The target is an EthD family reductase from Chloroflexota. Its binding site pairs an exposed beta strand with a neighboring helix, offering backbone hydrogen bonds, a hydrophobic patch and several charged side chains.

Target sequence: MHKLIILFDRPVDAAGFASGWQTFLRLAEQMPGLRRESVSLIEDALYVGSGPRPYKIHEFYFDDRAALDAALASAAGQQAGEWLHQFADGKFVLLIAPHQEATEKEFKKTVTQKKKARARSA

The starting design is a 66-residue minibinder: DDLLSRLVIALEARGFQILSFDKYWDDEGKSSGPLVVRVRGRPVVVYIGPNDTDLDAKVREVLAHQ

The binder lays its first strand along target residues R35 to L41, while its first helix meets the target helix around W21, L25 and E29. Every structure and outcome here is a computed prediction, unverified by experiment. Each design is made from the incumbent, the best one so far, and its edits carry forward only if it takes over that role.

## Design 1: D22K

The first edit is D to K at position 22, where the binder's aspartate forms a salt bridge with target R36 and a hydrogen bond with S38. All told, the variant is predicted to bind more weakly. The lysine only grazes target E37 and S38, and a positive charge beside R36 is probably unwelcome.

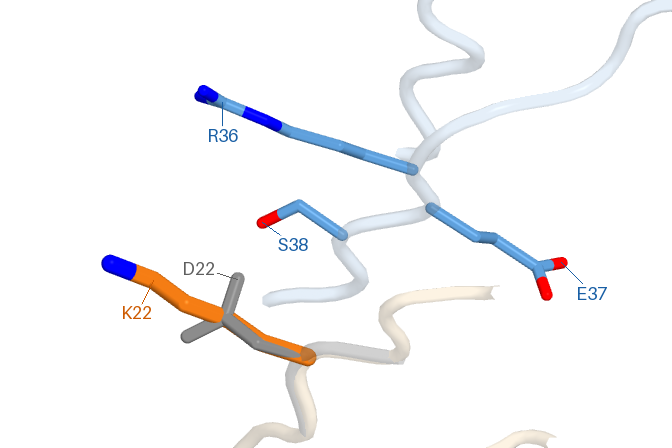
D22K, with the old side chain in gray, the new one in orange, and target R36, E37 and S38 in blue. The close-ups each come from a single predicted structure, whose polar contacts are dashed; the text follows the consensus of the predictions, so the two can differ.

## Design 2: F21Y

Next is F to Y at position 21, a strand residue resting against target W21, L25, E37 and V39. Here the edit lowers predicted binding. Tyrosine keeps W21 and V39 but loses the other two, and binder K23 loses its salt bridge to target E37. The added hydroxyl likely fits poorly in this largely hydrophobic patch.

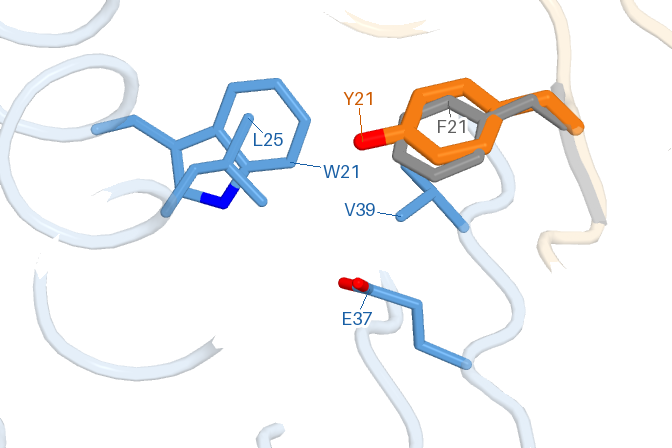
F21Y beside target W21, L25, E37 and V39.

## Design 3: L19M

This design changes L to M at position 19, whose backbone hydrogen-bonds to target L41. The edit probably makes little difference to modelled binding. Methionine keeps the same bond, as expected for a contact made by the main chain.

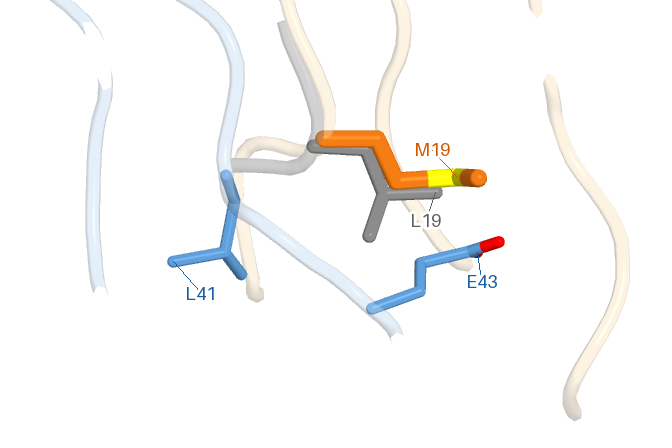
L19M with target L41 and E43.

## Design 4: I18L

In the loop before the binder's strand, I to L at position 18 replaces a residue that only brushes target L41. Relative to the incumbent, the edit strengthens the predicted association, and it carries forward. Leucine settles against target W21, suggesting that moving the side chain's branch point lets it reach the aromatic ring.

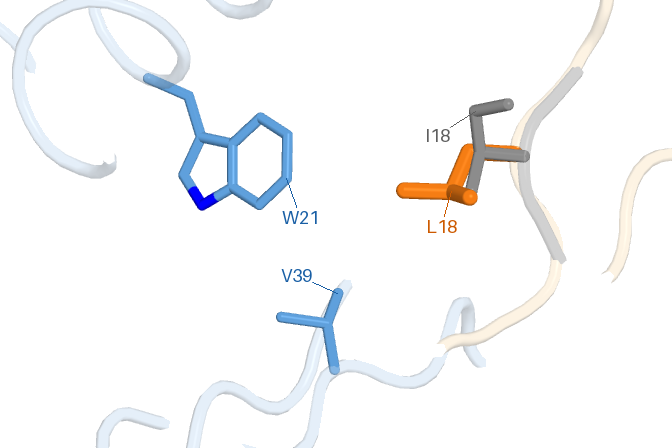
I18L with target W21 and V39.

## Design 5: E12A

On the binder's first helix, E to A at position 12 removes a side chain that hydrogen-bonds to target Q22. Overall, the variant is expected to bind about as well as the incumbent, which stays. Alanine hardly reaches Q22, and the salt bridge from binder D1 to target R26 also goes, so neither link seems essential.

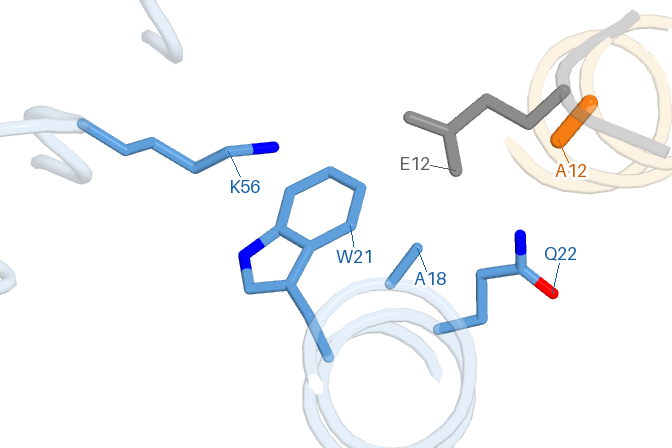
E12A with target A18, W21, Q22 and K56.

## Design 6: E12L, K23E, W25Y

Three edits arrive together: E to L at position 12, K to E at 23 and W to Y at 25. Binder E12 bonds to target Q22, K23 forms salt bridges with E29 and E37, and W25 lies against E29, L34, R36 and E37. Here predicted binding falls sharply. The binder cannot be placed reliably, so there are no new contacts to read. A glutamate facing two target glutamates is a plausible cause, though this design cannot separate the edits.

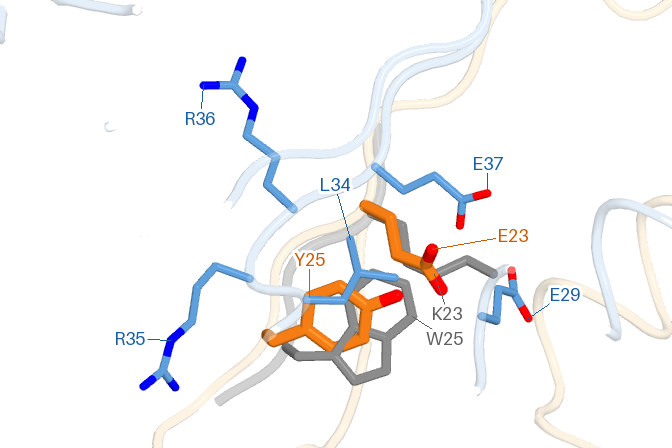
W25Y and K23E, laid onto the earlier design's pose, with target E29 and L34 to E37.

## Design 7: W25Y

Now W to Y at position 25 comes alone, replacing the large ring that covers target E29, L34, R36 and E37. The edit is predicted to improve binding, and this design becomes the incumbent. Tyrosine sits against target L34 and R35, keeps the backbone bond to R35 and adds a hydrogen bond to E37. The smaller side chain may simply fit better, with the hydroxyl a possible bonus. By itself, then, this edit does not explain the previous design's drop.

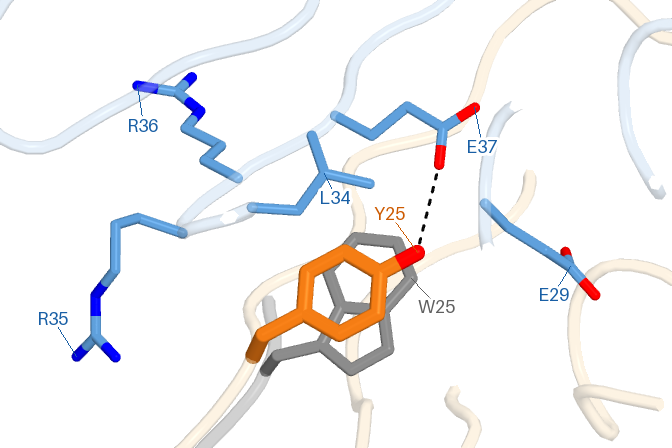
W25Y with target E29, L34, R35, R36 and E37.

## Design 8: D1A, I9V, Y25M

The edits are D to A at position 1, I to V at 9 and Y to M at 25. Binder D1 forms a salt bridge with target R26 but sits near E29, I9 touches Q22 and R26, and Y25 meets L34, R35 and E37. Against the incumbent, the computed association is essentially unaltered. Alanine still touches target R26, valine keeps Q22, and methionine keeps L34 and R35 without the bond to E37. That bond may be dispensable, unless the edits offset one another.

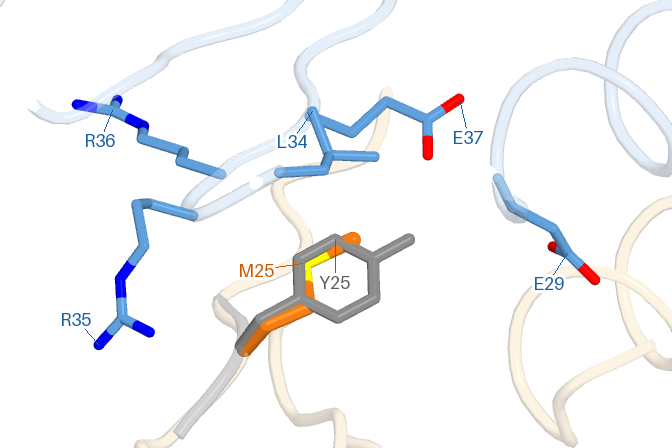
Y25M with target E29 and L34 to E37.

## Design 9: D2N, V8F, D22I

This design combines D to N at position 2, V to F at 8 and D to I at 22. Binder D2 makes a backbone hydrogen bond to target E29, V8 nestles against W21 and L25, and D22 pairs with R36. All told, the variant is predicted to bind far more weakly. Asparagine and isoleucine touch their old partners without those bonds, phenylalanine keeps only W21, and binder L18 comes off that same target ring. Crowding at position 8 could contribute, but no edit is isolated.

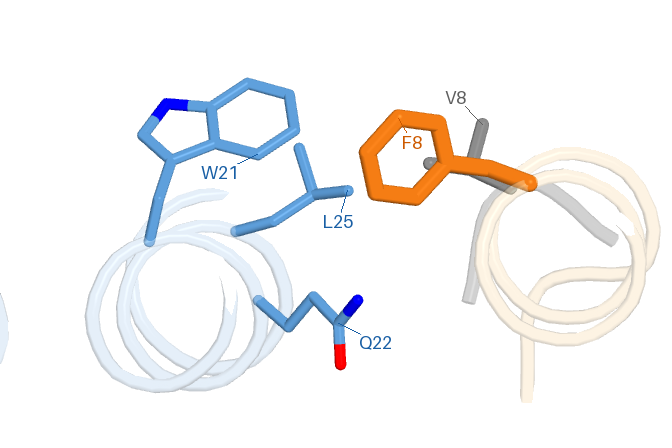
V8F with target W21, Q22 and L25.

## Design 10: D22E

D to E at position 22 lengthens the side chain paired with target R36. Here predicted binding holds steady, and the incumbent stays. Glutamate keeps the salt bridge and adds packing and a hydrogen bond with target S38, while binder F21 loses touch with E37 and S38. The gains and losses may cancel.

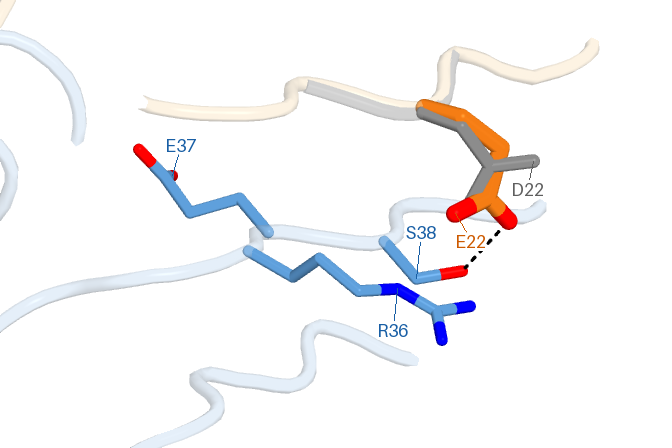
D22E with target R36, E37 and S38.

## Design 11: D22Q, K23L, Y25F

The strand takes three edits: D to Q at position 22, K to L at 23 and Y to F at 25. The first two original residues supply salt bridges to target R36, E29 and E37, and the third a hydrogen bond to E37. Together the edits are expected to impair binding. Glutamine touches target S38, leucine keeps the backbone pairing, and phenylalanine lies along L34 to E37, but all those polar side-chain links vanish. Packing apparently cannot replace them all at once.

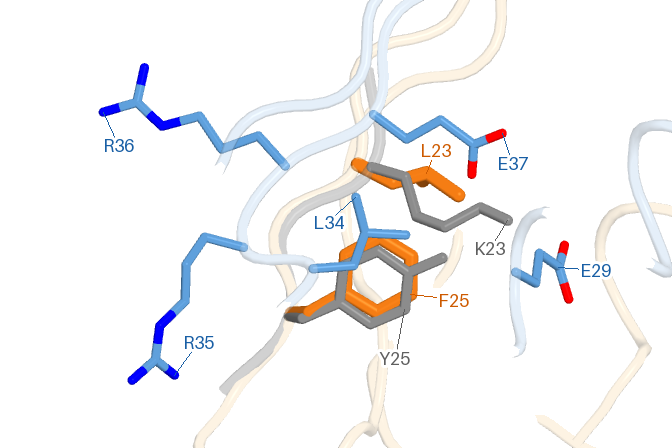
Y25F and K23L with target E29 and L34 to E37.

## Design 12: L18Q, F21L, Y25L

Next come L to Q at position 18, F to L at 21 and Y to L at 25. Binder L18 and F21 share target W21, with F21 also reaching L25 and E37 to V39, while Y25 meets L34, R35 and E37. Relative to the incumbent, the modelled association is much weaker. No dependable bound arrangement emerges. Losing hydrophobic surface at several anchors is a reasonable explanation, though each edit's share is unknown.

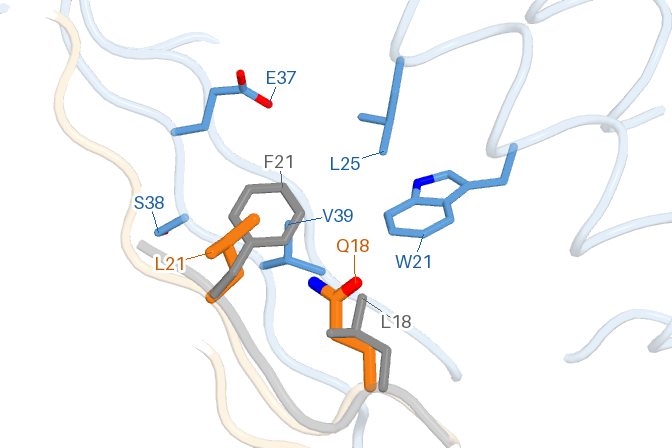
F21L and L18Q with target W21, L25, E37, S38 and V39.

## Design 13: D22N

D to N at position 22 neutralizes the partner of target R36. On balance, the variant is predicted to bind about the same. Asparagine trades the salt bridge for a hydrogen bond to target S38. A negative charge thus seems optional here, which points to repulsion as the earlier lysine's problem.

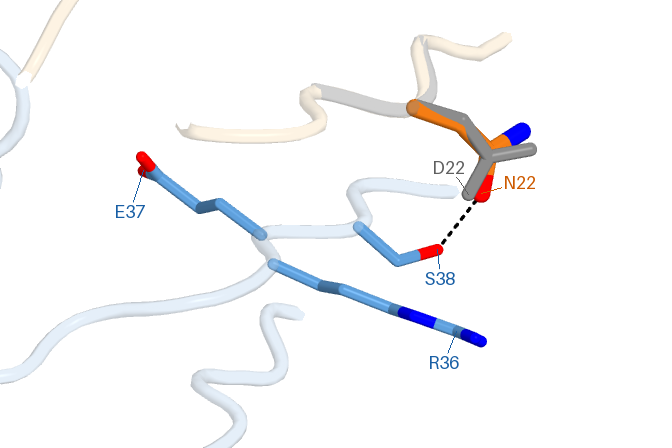
D22N with target R36, E37 and S38.

## Design 14: Y24F

Y to F at position 24 takes the hydroxyl off a strand residue leaning on target R36. Here the edit keeps computed binding steady. Phenylalanine makes the same contact, so the ring probably does the work.

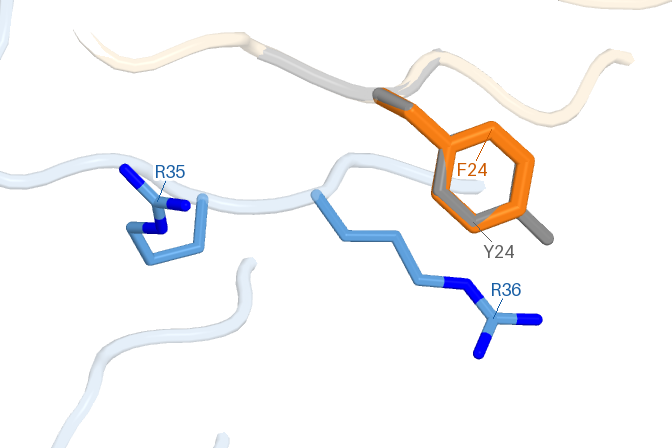
Y24F with target R35 and R36.

## Design 15: L19F

L to F at position 19 puts a ring on the residue whose backbone pairs with target L41. The edit is predicted to impair binding. The backbone bond survives and the ring touches target E43, while binder K23 loses its packing against target E37. A bulky ring beside an acidic residue may unsettle the strand, but the contacts offer no clear explanation.

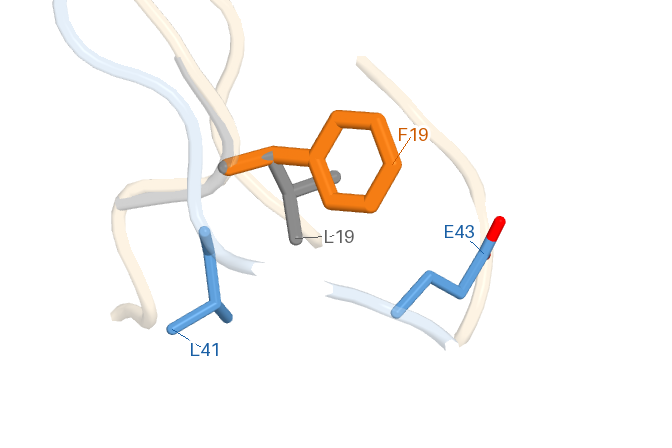
L19F with target L41 and E43.

## Design 16: D2S, D22E, A64S

The edits are D to S at position 2, D to E at 22 and A to S at 64. Binder D2 bonds through its backbone to target E29 despite their like charges, D22 pairs with R36, and A64, on the second helix, has no lasting target contact. Relative to the incumbent, the predicted association strengthens, and all three edits are kept. Binder S2 adds a hydrogen bond to target E29, E22 holds both R36 and S38, and S64 stays out of the interface. Since D22E alone changes little, relief of repulsion at position 2 is a plausible reason, though it is never tested separately.

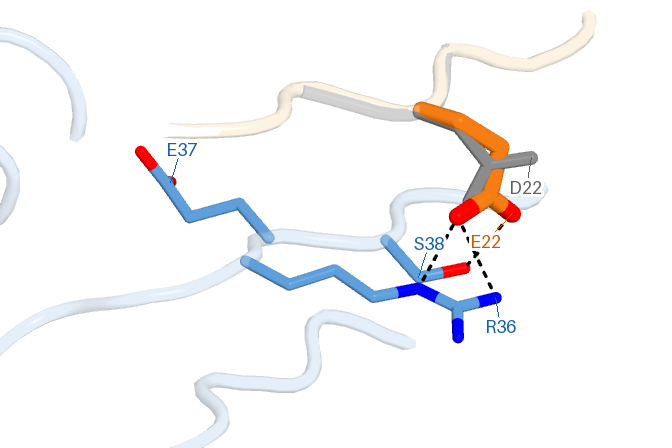
D22E with target R36, E37 and S38.

## What this target wants

Design 16 is the best overall. It carries D2S, I18L, D22E, W25Y and A64S, has a confidently modelled interface, and is predicted to bind far better than the start.

Final sequence: DSLLSRLVIALEARGFQLLSFEKYYDDEGKSSGPLVVRVRGRPVVVYIGPNDTDLDAKVREVLSHQ

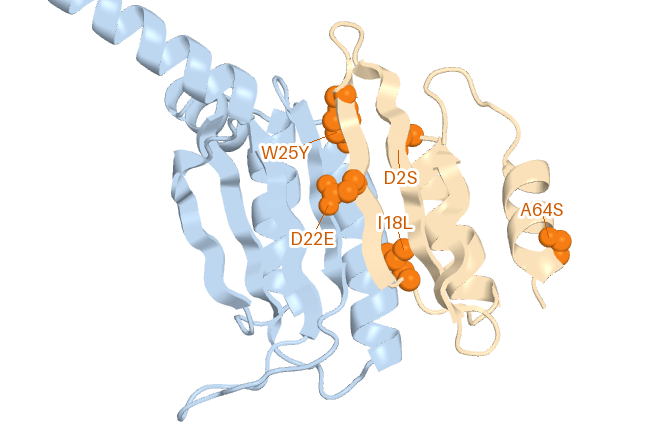
The final complex, with the target in pale blue, the binder in pale orange and side chains that differ from the start as orange spheres.

The predictions favor a binder strand whose backbone, at positions 19, 21, 23 and 25, pairs with target L41, V39, E37 and R35. Beside it, a hydrophobic cluster covers target W21 and L25: phenylalanine at binder position 21, leucine at 18 and a compact valine at 8. At position 25, tyrosine is preferred to tryptophan, and methionine may also serve.

Around that core, they favor polar side chains suited to the target's charges. Binder position 22 accepts aspartate, glutamate or asparagine near target R36 and S38. Lysine at 23 and serine at 2 complement target E29, with the lysine also reaching E37, though evidence for both comes from combined edits. Binder position 12 tolerates alanine, and 24 takes tyrosine or phenylalanine.

The predictions argue against lysine at binder position 22, tyrosine at 21 and phenylalanine at 19. Less directly, they also discourage crowding or shrinking the hydrophobic cluster, placing an acid at 23, or stripping several polar links from the strand at once.